Client: The target is the ParE toxin of a Bacteroidota type II toxin-antitoxin system, parDE.

Target sequence: MTFKLIIKEEAQLEIIEAFLYYEEKKVGLGGSFLDHLDSYFKWIKNYPFHFSEKRKPFREAVIKRFPYLIIYEVLENEVIVYSVFNTWQNPKSKLSR

Starting minibinder: MSKPFKKLQKLFEELAKDGTYDDQLKVLRIIAEIRELPKGEGLSEAEYEKLRRFLRILREAVREDRDKSLKKVAKIFSEELEKIE

Predicted complex (target, then binder):
Amino acid sequence: MTFKLIIKEEAQLEIIEAFLYYEEKKVGLGGSFLDHLDSYFKWIKNYPFHFSEKRKPFREAVIKRFPYLIIYEVLENEVIVYSVFNTWQNPKSKLSR
Amino acid sequence: MSKPFKKLQKLFEELAKDGTYDDQLKVLRIIAEIRELPKGEGLSEAEYEKLRRFLRILREAVREDRDKSLKKVAKIFSEELEKIE
Repeated sequence: MTFKLIIKEEAQLEIIEAFLYYEEKKVGLGGSFLDHLDSYFKWIKNYPFHFSEKRKPFREAVIKRFPYLIIYEVLENEVIVYSVFNTWQNPKSKLSR
Repeated sequence: MSKPFKKLQKLFEELAKDGTYDDQLKVLRIIAEIRELPKGEGLSEAEYEKLRRFLRILREAVREDRDKSLKKVAKIFSEELEKIE
């Protein structure tokens, strides 16, 4: 049974900013970022416990080729993505609310 | 407004209303698609430059709003897109 994937608003906004940044750098790079991100979302939805808990209860998936982490939690049958975090930022700001 | 921009306008209006990731993904994919159109097929040189400016303004808006919400960002997208006219 696949989990339900929930992308929180703050993660949605981070994805928009990242897309616009890469697309400004090079035509098609924003799309490539989305392709990689979508692949990770599909993987996490199907295998939510695959990536380790780095800071309980949060799990981190490192996006290959882009300096971003997917920060998520598994609650019951839901995968909740809180952030798509740029690793060039201060680590302490990862889940600041 | 050209055909791709009209589609984008409608998608921004939907994003501003309900704000799902699926709606957002549609918007971002259309922006990428418009940018990949061959020169002379979709965008004039003037339209291309307006699109570049539009994307920069959007990125700055997303980065700078301390009380960011998807609804606000989507509204800014829609308002800036109307100026490309």

Consultant: Every structure, and every gain or loss in binding discussed here, is a computational estimate rather than a measurement.

Client: Before I order L55->A with V62->R in the binder, is the pair predicted to hurt binding?

Consultant: Yes, predicted binding suffers badly. In helix 3, L55 grazes target L20 and V62 rests against target E17. The variant has no reliable pose. Arginine may be too bulky here, but either mutation could be responsible. The starting design remains the incumbent.

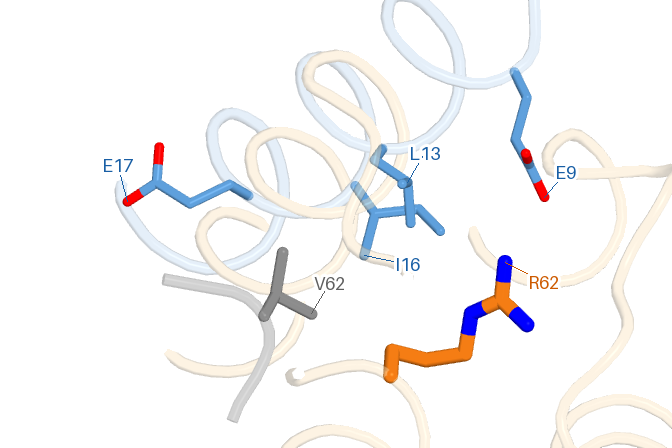
V62->R overlaid on the earlier pose near target E9, L13, I16 and E17, with the old side chain gray, the new one orange and target residues blue. These views use one predicted model apiece and draw its polar contacts as dashes; the text follows the consensus of the predictions, so the two can differ.

Client: Can the L28->N variant out-bind the incumbent?

Consultant: No, it is predicted to fall far short. L28, in helix 2, nestles among target I16, F19 and L34, and with asparagine no convincing complex emerges. That greasy patch probably cannot repay the cost of stripping water from a polar amide.

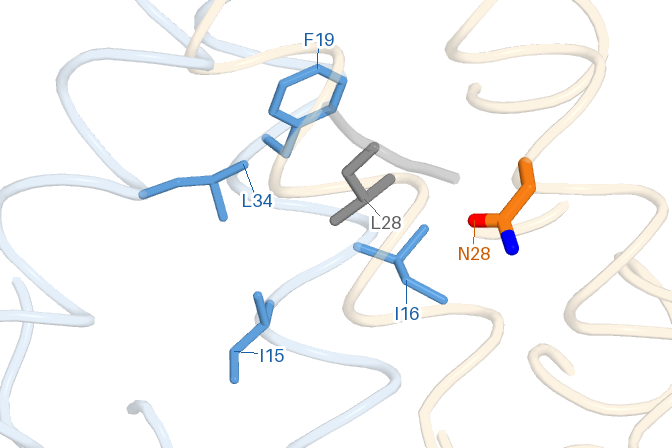
L28->N overlaid on the earlier pose near target I15, I16, F19 and L34.

Client: Could you say whether L25->E with R56->K is favourable?

Consultant: No, it is modelled as strongly unfavourable. L25 in helix 2 touches target L34, and R56 in helix 3 forms a salt bridge with target E24. The variant cannot be placed reliably. Lysine keeps the charge, so I suspect the glutamate, which would lie near acidic target D38, though this step doesn't separate them.

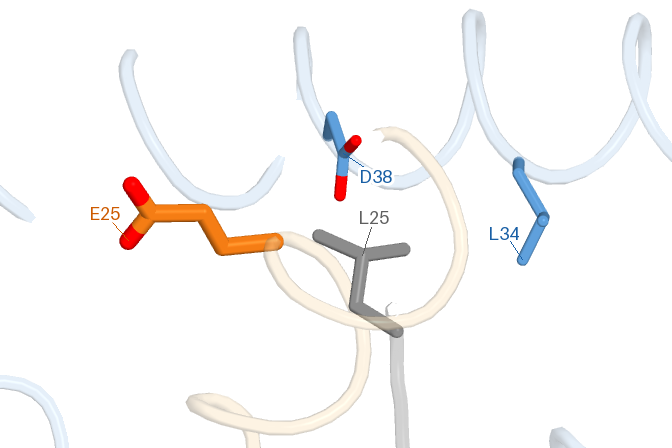
L25->E overlaid on the earlier pose near target L34 and D38.

Client: Would R56->N with V73->D hurt binding?

Consultant: Yes, computed binding drops steeply, leaving no dependable pose. Asparagine cannot keep the salt bridge to target E24, and aspartate puts a charge where V73, in helix 4, meets target L13. Either could be costly.

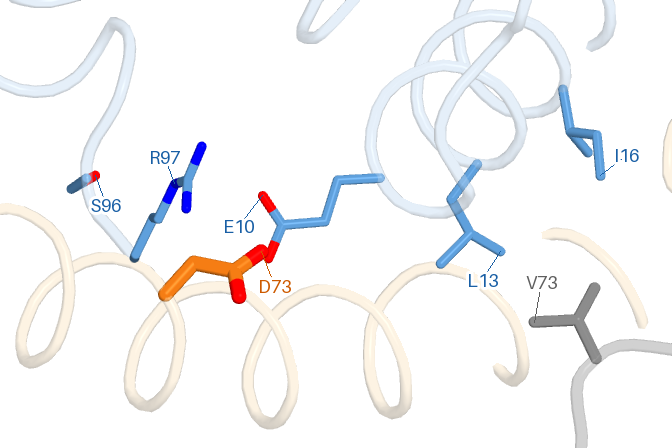
V73->D overlaid on the earlier pose near target E10, L13 and I16.

Client: Can a variant with L25->H and E64->K beat the incumbent?

Consultant: Yes, it is predicted to, and both mutations carry forward. Binder position 25 trades leucine's contact with target L34 for a histidine that lies against target D38 and hydrogen-bonds to it. Loop position 64 makes no lasting contact before or after. A donor facing a carboxylate is a plausible source of the gain, but the charge reversal could contribute.

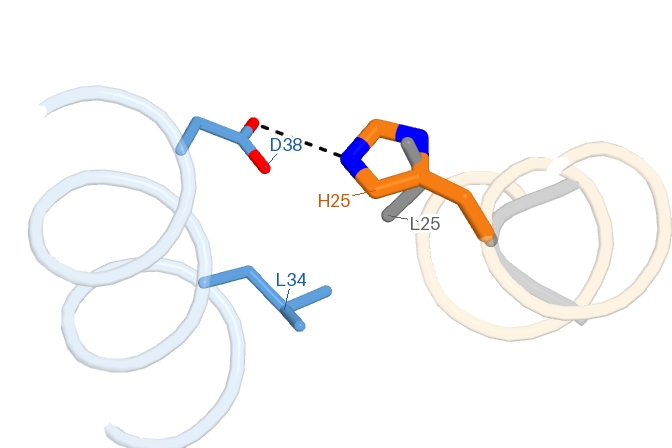
L25->H beside target L34 and D38.

Client: Is Y21->F in the binder a favourable change?

Consultant: No, the prediction is very unfavourable. Binder Y21, in helix 2, sits among target I7, Q12, I15 and F41. Phenylalanine keeps no stable hold there, the binder shifts, and its G19 backbone loses a hydrogen bond to target Q12. The hydroxyl seems to matter, although the tyrosine's contacts don't reveal why.

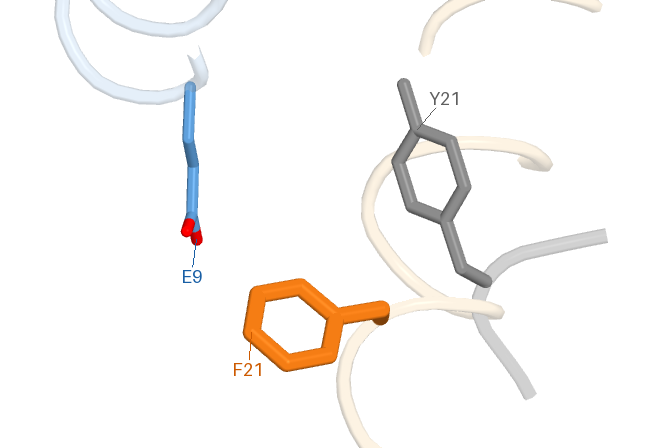
Y21->F with target E9, the old binder overlaid on the new pose.

Client: Before V62->A goes on the order sheet, does it hurt?

Consultant: Yes, expected binding suffers. Alanine no longer reaches target E17, and the pose moves. Despite some new contacts, binder Y21 slips off target Q12 and I15, and binder D67 approaches the like-charged target E9. Valine's bulk may help seat the binder.

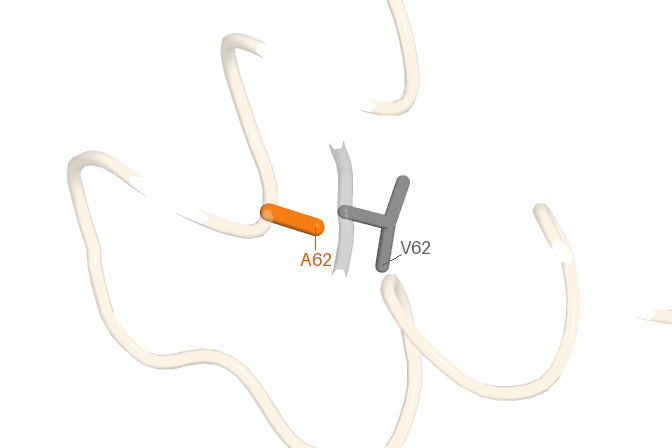
V62->A with the old binder overlaid on the new pose and no target residue near enough to draw.

Client: Can Q24->S with E36->I out-bind the incumbent?

Consultant: No, it falls far short in the prediction. Both sit in helix 2. Q24 hydrogen-bonds to the backbone and side chain of target Q12 and leans on target I16, whereas serine hardly reaches either. E36 contacts target G28, which isoleucine only brushes. Losing glutamine's reach is a likely cause, though not an isolated one.

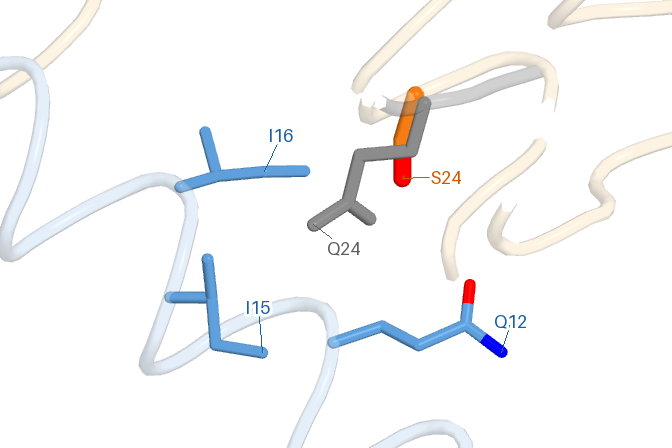
Q24->S beside target Q12, I15 and I16.

Client: Would you call Q24->E with L28->I favourable?

Consultant: No, it is computed to be much worse, with no trustworthy pose. Glutamate lacks the amide donor that glutamine can offer target Q12. Isoleucine stays hydrophobic but branches nearer the backbone, which may spoil the fit against target I16, F19 and L34.

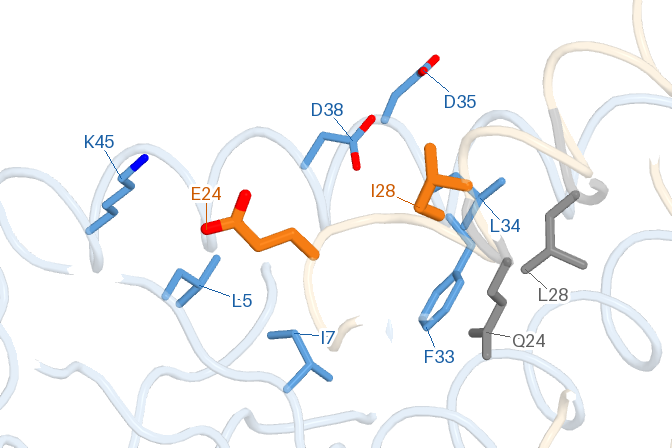
Q24->E and L28->I overlaid on the earlier pose, with target residues including I7, F33, L34 and D38.

Client: If I order R35->L with E47->Q, does binding suffer?

Consultant: No, the pair is predicted to help, and it joins the incumbent. In helix 2, R35 has a salt bridge and a backbone hydrogen bond with target E23 and touches target V27. Leucine simply rests against that E23. Position 47, in helix 3, has no persistent contact either way. Elsewhere, binder R59 gains a salt bridge to target E17, and binder V62 reaches target L13. Better seating of helix 3 may outweigh the lost bonds, but neither mutation can take sole credit.

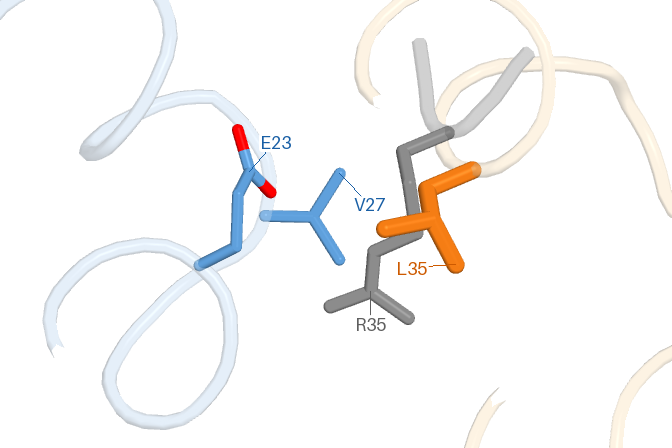
R35->L beside target E23 and V27.

Client: Can Q24->M with A32->S do better than that?

Consultant: No, its modelled binding falls short. Methionine still lies against target Q12 and I16 but gives up glutamine's hydrogen bonds. Serine, also in helix 2, keeps alanine's contact with target F19. Binder G19 loses its bond to target Q12 too. Filling the space at position 24 seems insufficient, though serine may share the blame.

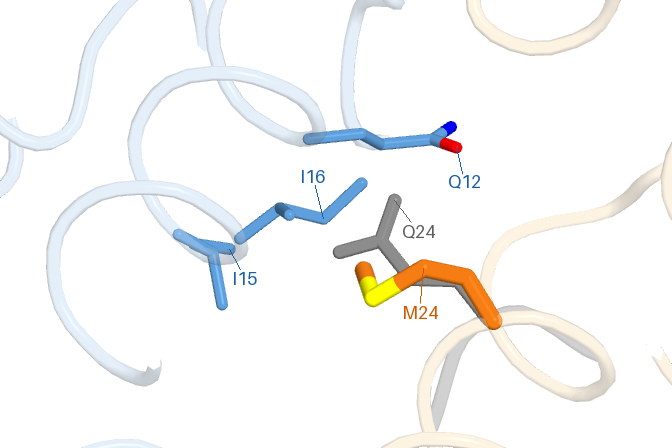
Q24->M beside target Q12, I15 and I16.

Client: Could you say whether R63->K is favourable?

Consultant: Yes, it is predicted to be favourable, giving a new incumbent. Both side chains lie against target E17 from helix 3, and neighbouring binder V62 now also touches target I16. The slimmer lysine may let the helix settle, but its own contact doesn't explain the gain.

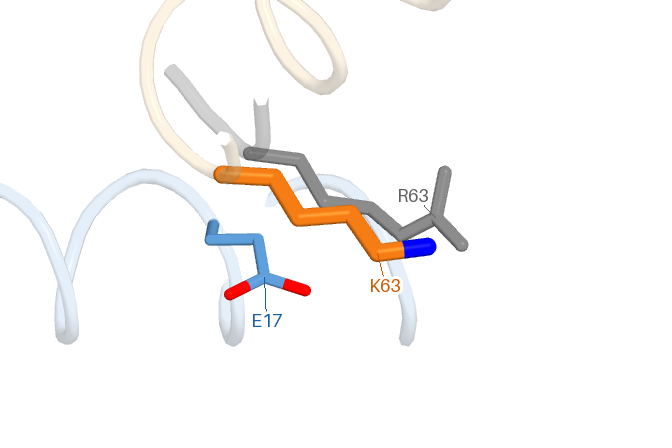
R63->K beside target E17.

Client: Before I order R52->L with R59->E, do they hurt?

Consultant: Yes, predicted binding weakens. In helix 3, R52 hydrogen-bonds to the backbone of target E23, which leucine's side chain cannot do. R59 lies across target E17, L20 and Y21, pairing with the acid. Glutamate keeps only the L20 contact and sits near target E24. Lost polar bonds and charge repulsion may both contribute.

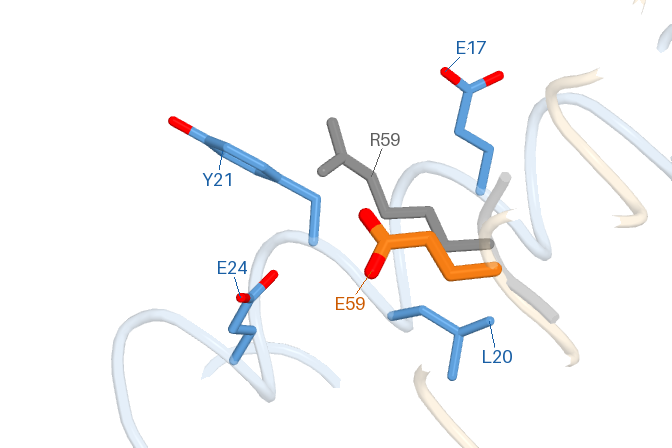
R59->E beside target E17, L20, Y21 and E24.

Client: Can the binder's Y21->F, combined with A32->T, out-bind the incumbent?

Consultant: No, it is expected to fall far behind. This time phenylalanine retains tyrosine's contacts with target I7, Q12, I15 and F41, yet binder G19 and Q24 lose hydrogen bonding to Q12. Threonine only skims target F19, where alanine fits closely. Its branching may interfere, but Y21->F has already proved costly alone.

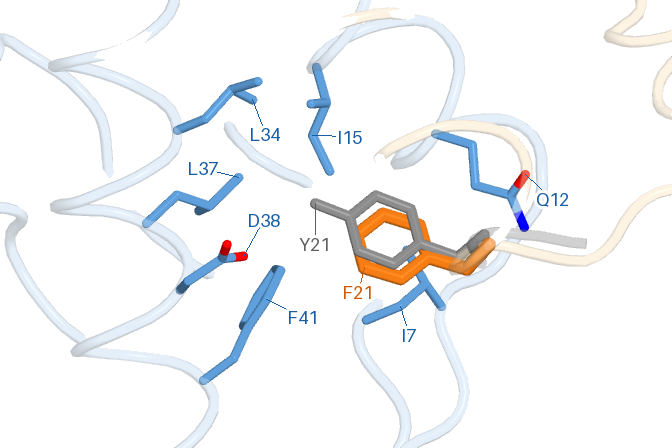
Y21->F among target residues including I7, Q12, I15 and F41.

Client: Is R29->Y with L70->W favourable?

Consultant: No, it is modelled as highly unfavourable. R29, in helix 2, forms salt bridges with target D35 and D38 and bonds to the backbone of target G31. Tyrosine hydrogen-bonds to those acids but offers no charge. In helix 4, tryptophan keeps leucine's backbone bond to target E9, while its packing moves from target E9, Q12 and L13 to L13 and I16. Binder G19 and Q24 also lose bonds to target Q12. Lost charge pairing or added bulk could explain it.

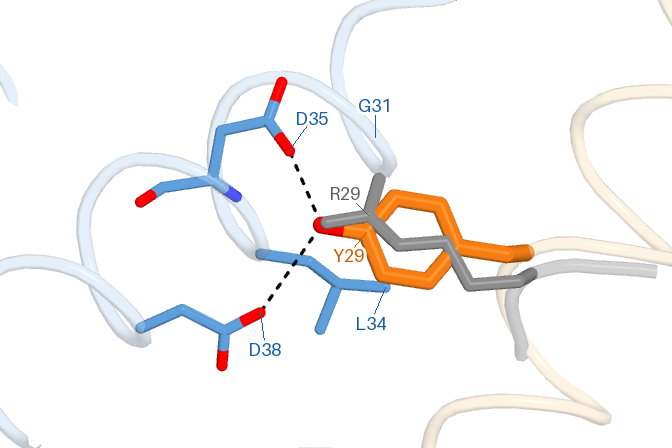
R29->Y beside target G31, L34, D35 and D38.

Client: Would R59->K with K63->N cost me binding?

Consultant: Yes, computed binding declines. Lysine at 59 still touches target L20, but leaves target Y21 and switches its salt bridge from target E17 to E24. Asparagine at 63 stays against target E17 without a charge. Positive charge near that glutamate may be what is missed.

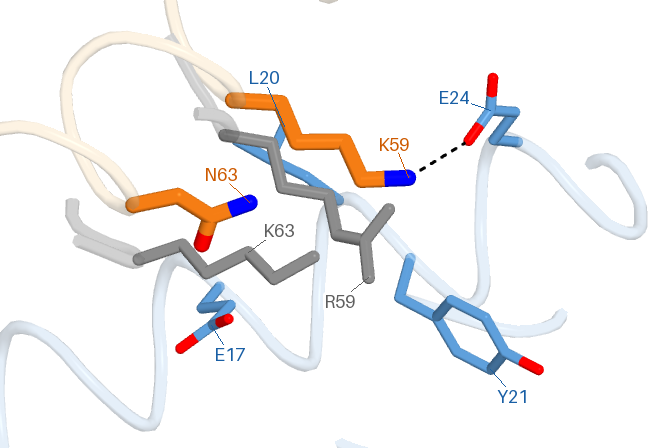
R59->K and K63->N beside target E17, L20, Y21 and E24.

Client: Can the A32->M variant out-bind the incumbent?

Consultant: No, it is predicted to do far worse, and no credible pose results. A32 sits directly against target F19, so there is probably too little room for a long side chain, even a hydrophobic one.

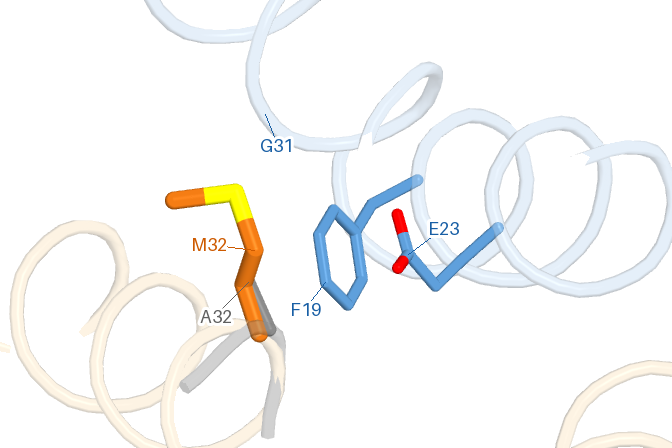
A32->M overlaid on the earlier pose near target F19, E23 and G31.

Client: Is L28->I with R56->K a favourable step?

Consultant: No, the prediction is sharply unfavourable. L28 fits against target I16, F19 and L34, and R56 against target E24, but the variant's placement is too uncertain to give new contacts. Both mutations look conservative, yet each also appears in an earlier pair that fares badly. Neither is tried alone, so the cause stays open.

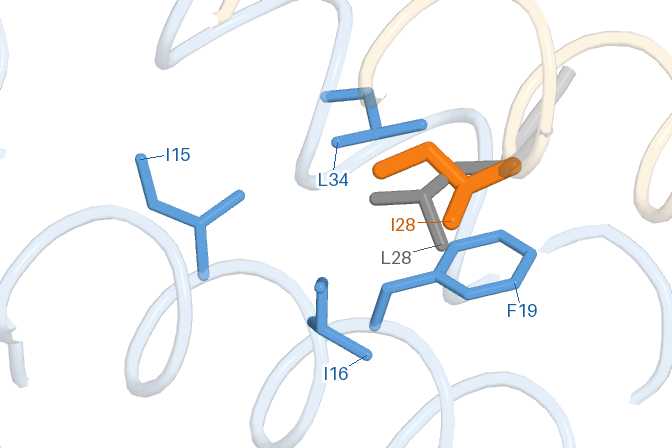
L28->I overlaid on the earlier pose near target I15, I16, F19 and L34.

Client: Which design comes out best overall?

Consultant: The one carrying L25->H, E64->K, R35->L, E47->Q and R63->K. It is predicted to bind far better than the start, with a confidently modelled interface.

Final sequence: MSKPFKKLQKLFEELAKDGTYDDQHKVLRIIAEILELPKGEGLSEAQYEKLRRFLRILREAVKKDRDKSLKKVAKIFSEELEKIE

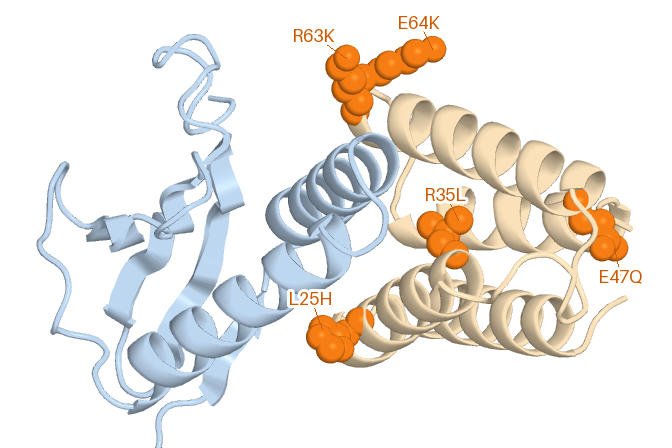
The whole final complex, with the target pale blue, the binder pale orange and side chains that differ from the start as orange spheres.

Client: What does this target want from a binder?

Consultant: The predictions favour a closely fitted helix 2. That means leucine at 28 against target I16, F19 and L34, a small alanine at 32 against target F19, and tyrosine at 21 by target I7, I15 and F41. Single mutations support each of these. Glutamine at 24 appears to secure target Q12 along with the binder's G19 backbone, whose bond disappears in many poorer variants. In helix 3, valine at 62 suits target L13, I16 and E17.

Around that core, the predictions favour donors and positive charges facing the target's acids: binder H25 and R29 toward target D38, R29 also toward target D35, and binder R59 and K63 toward target E17. Apart from K63, that evidence comes from paired mutations. Not every salt bridge is needed, since leucine serves at 35.

They argue against making binder position 28 polar, enlarging 32, shrinking 62 or removing the hydroxyl at 21. Less certainly, they disfavour acids at 24, 25, 59 and 73, and swaps at 28 or 56 that keep the chemistry but change the shape.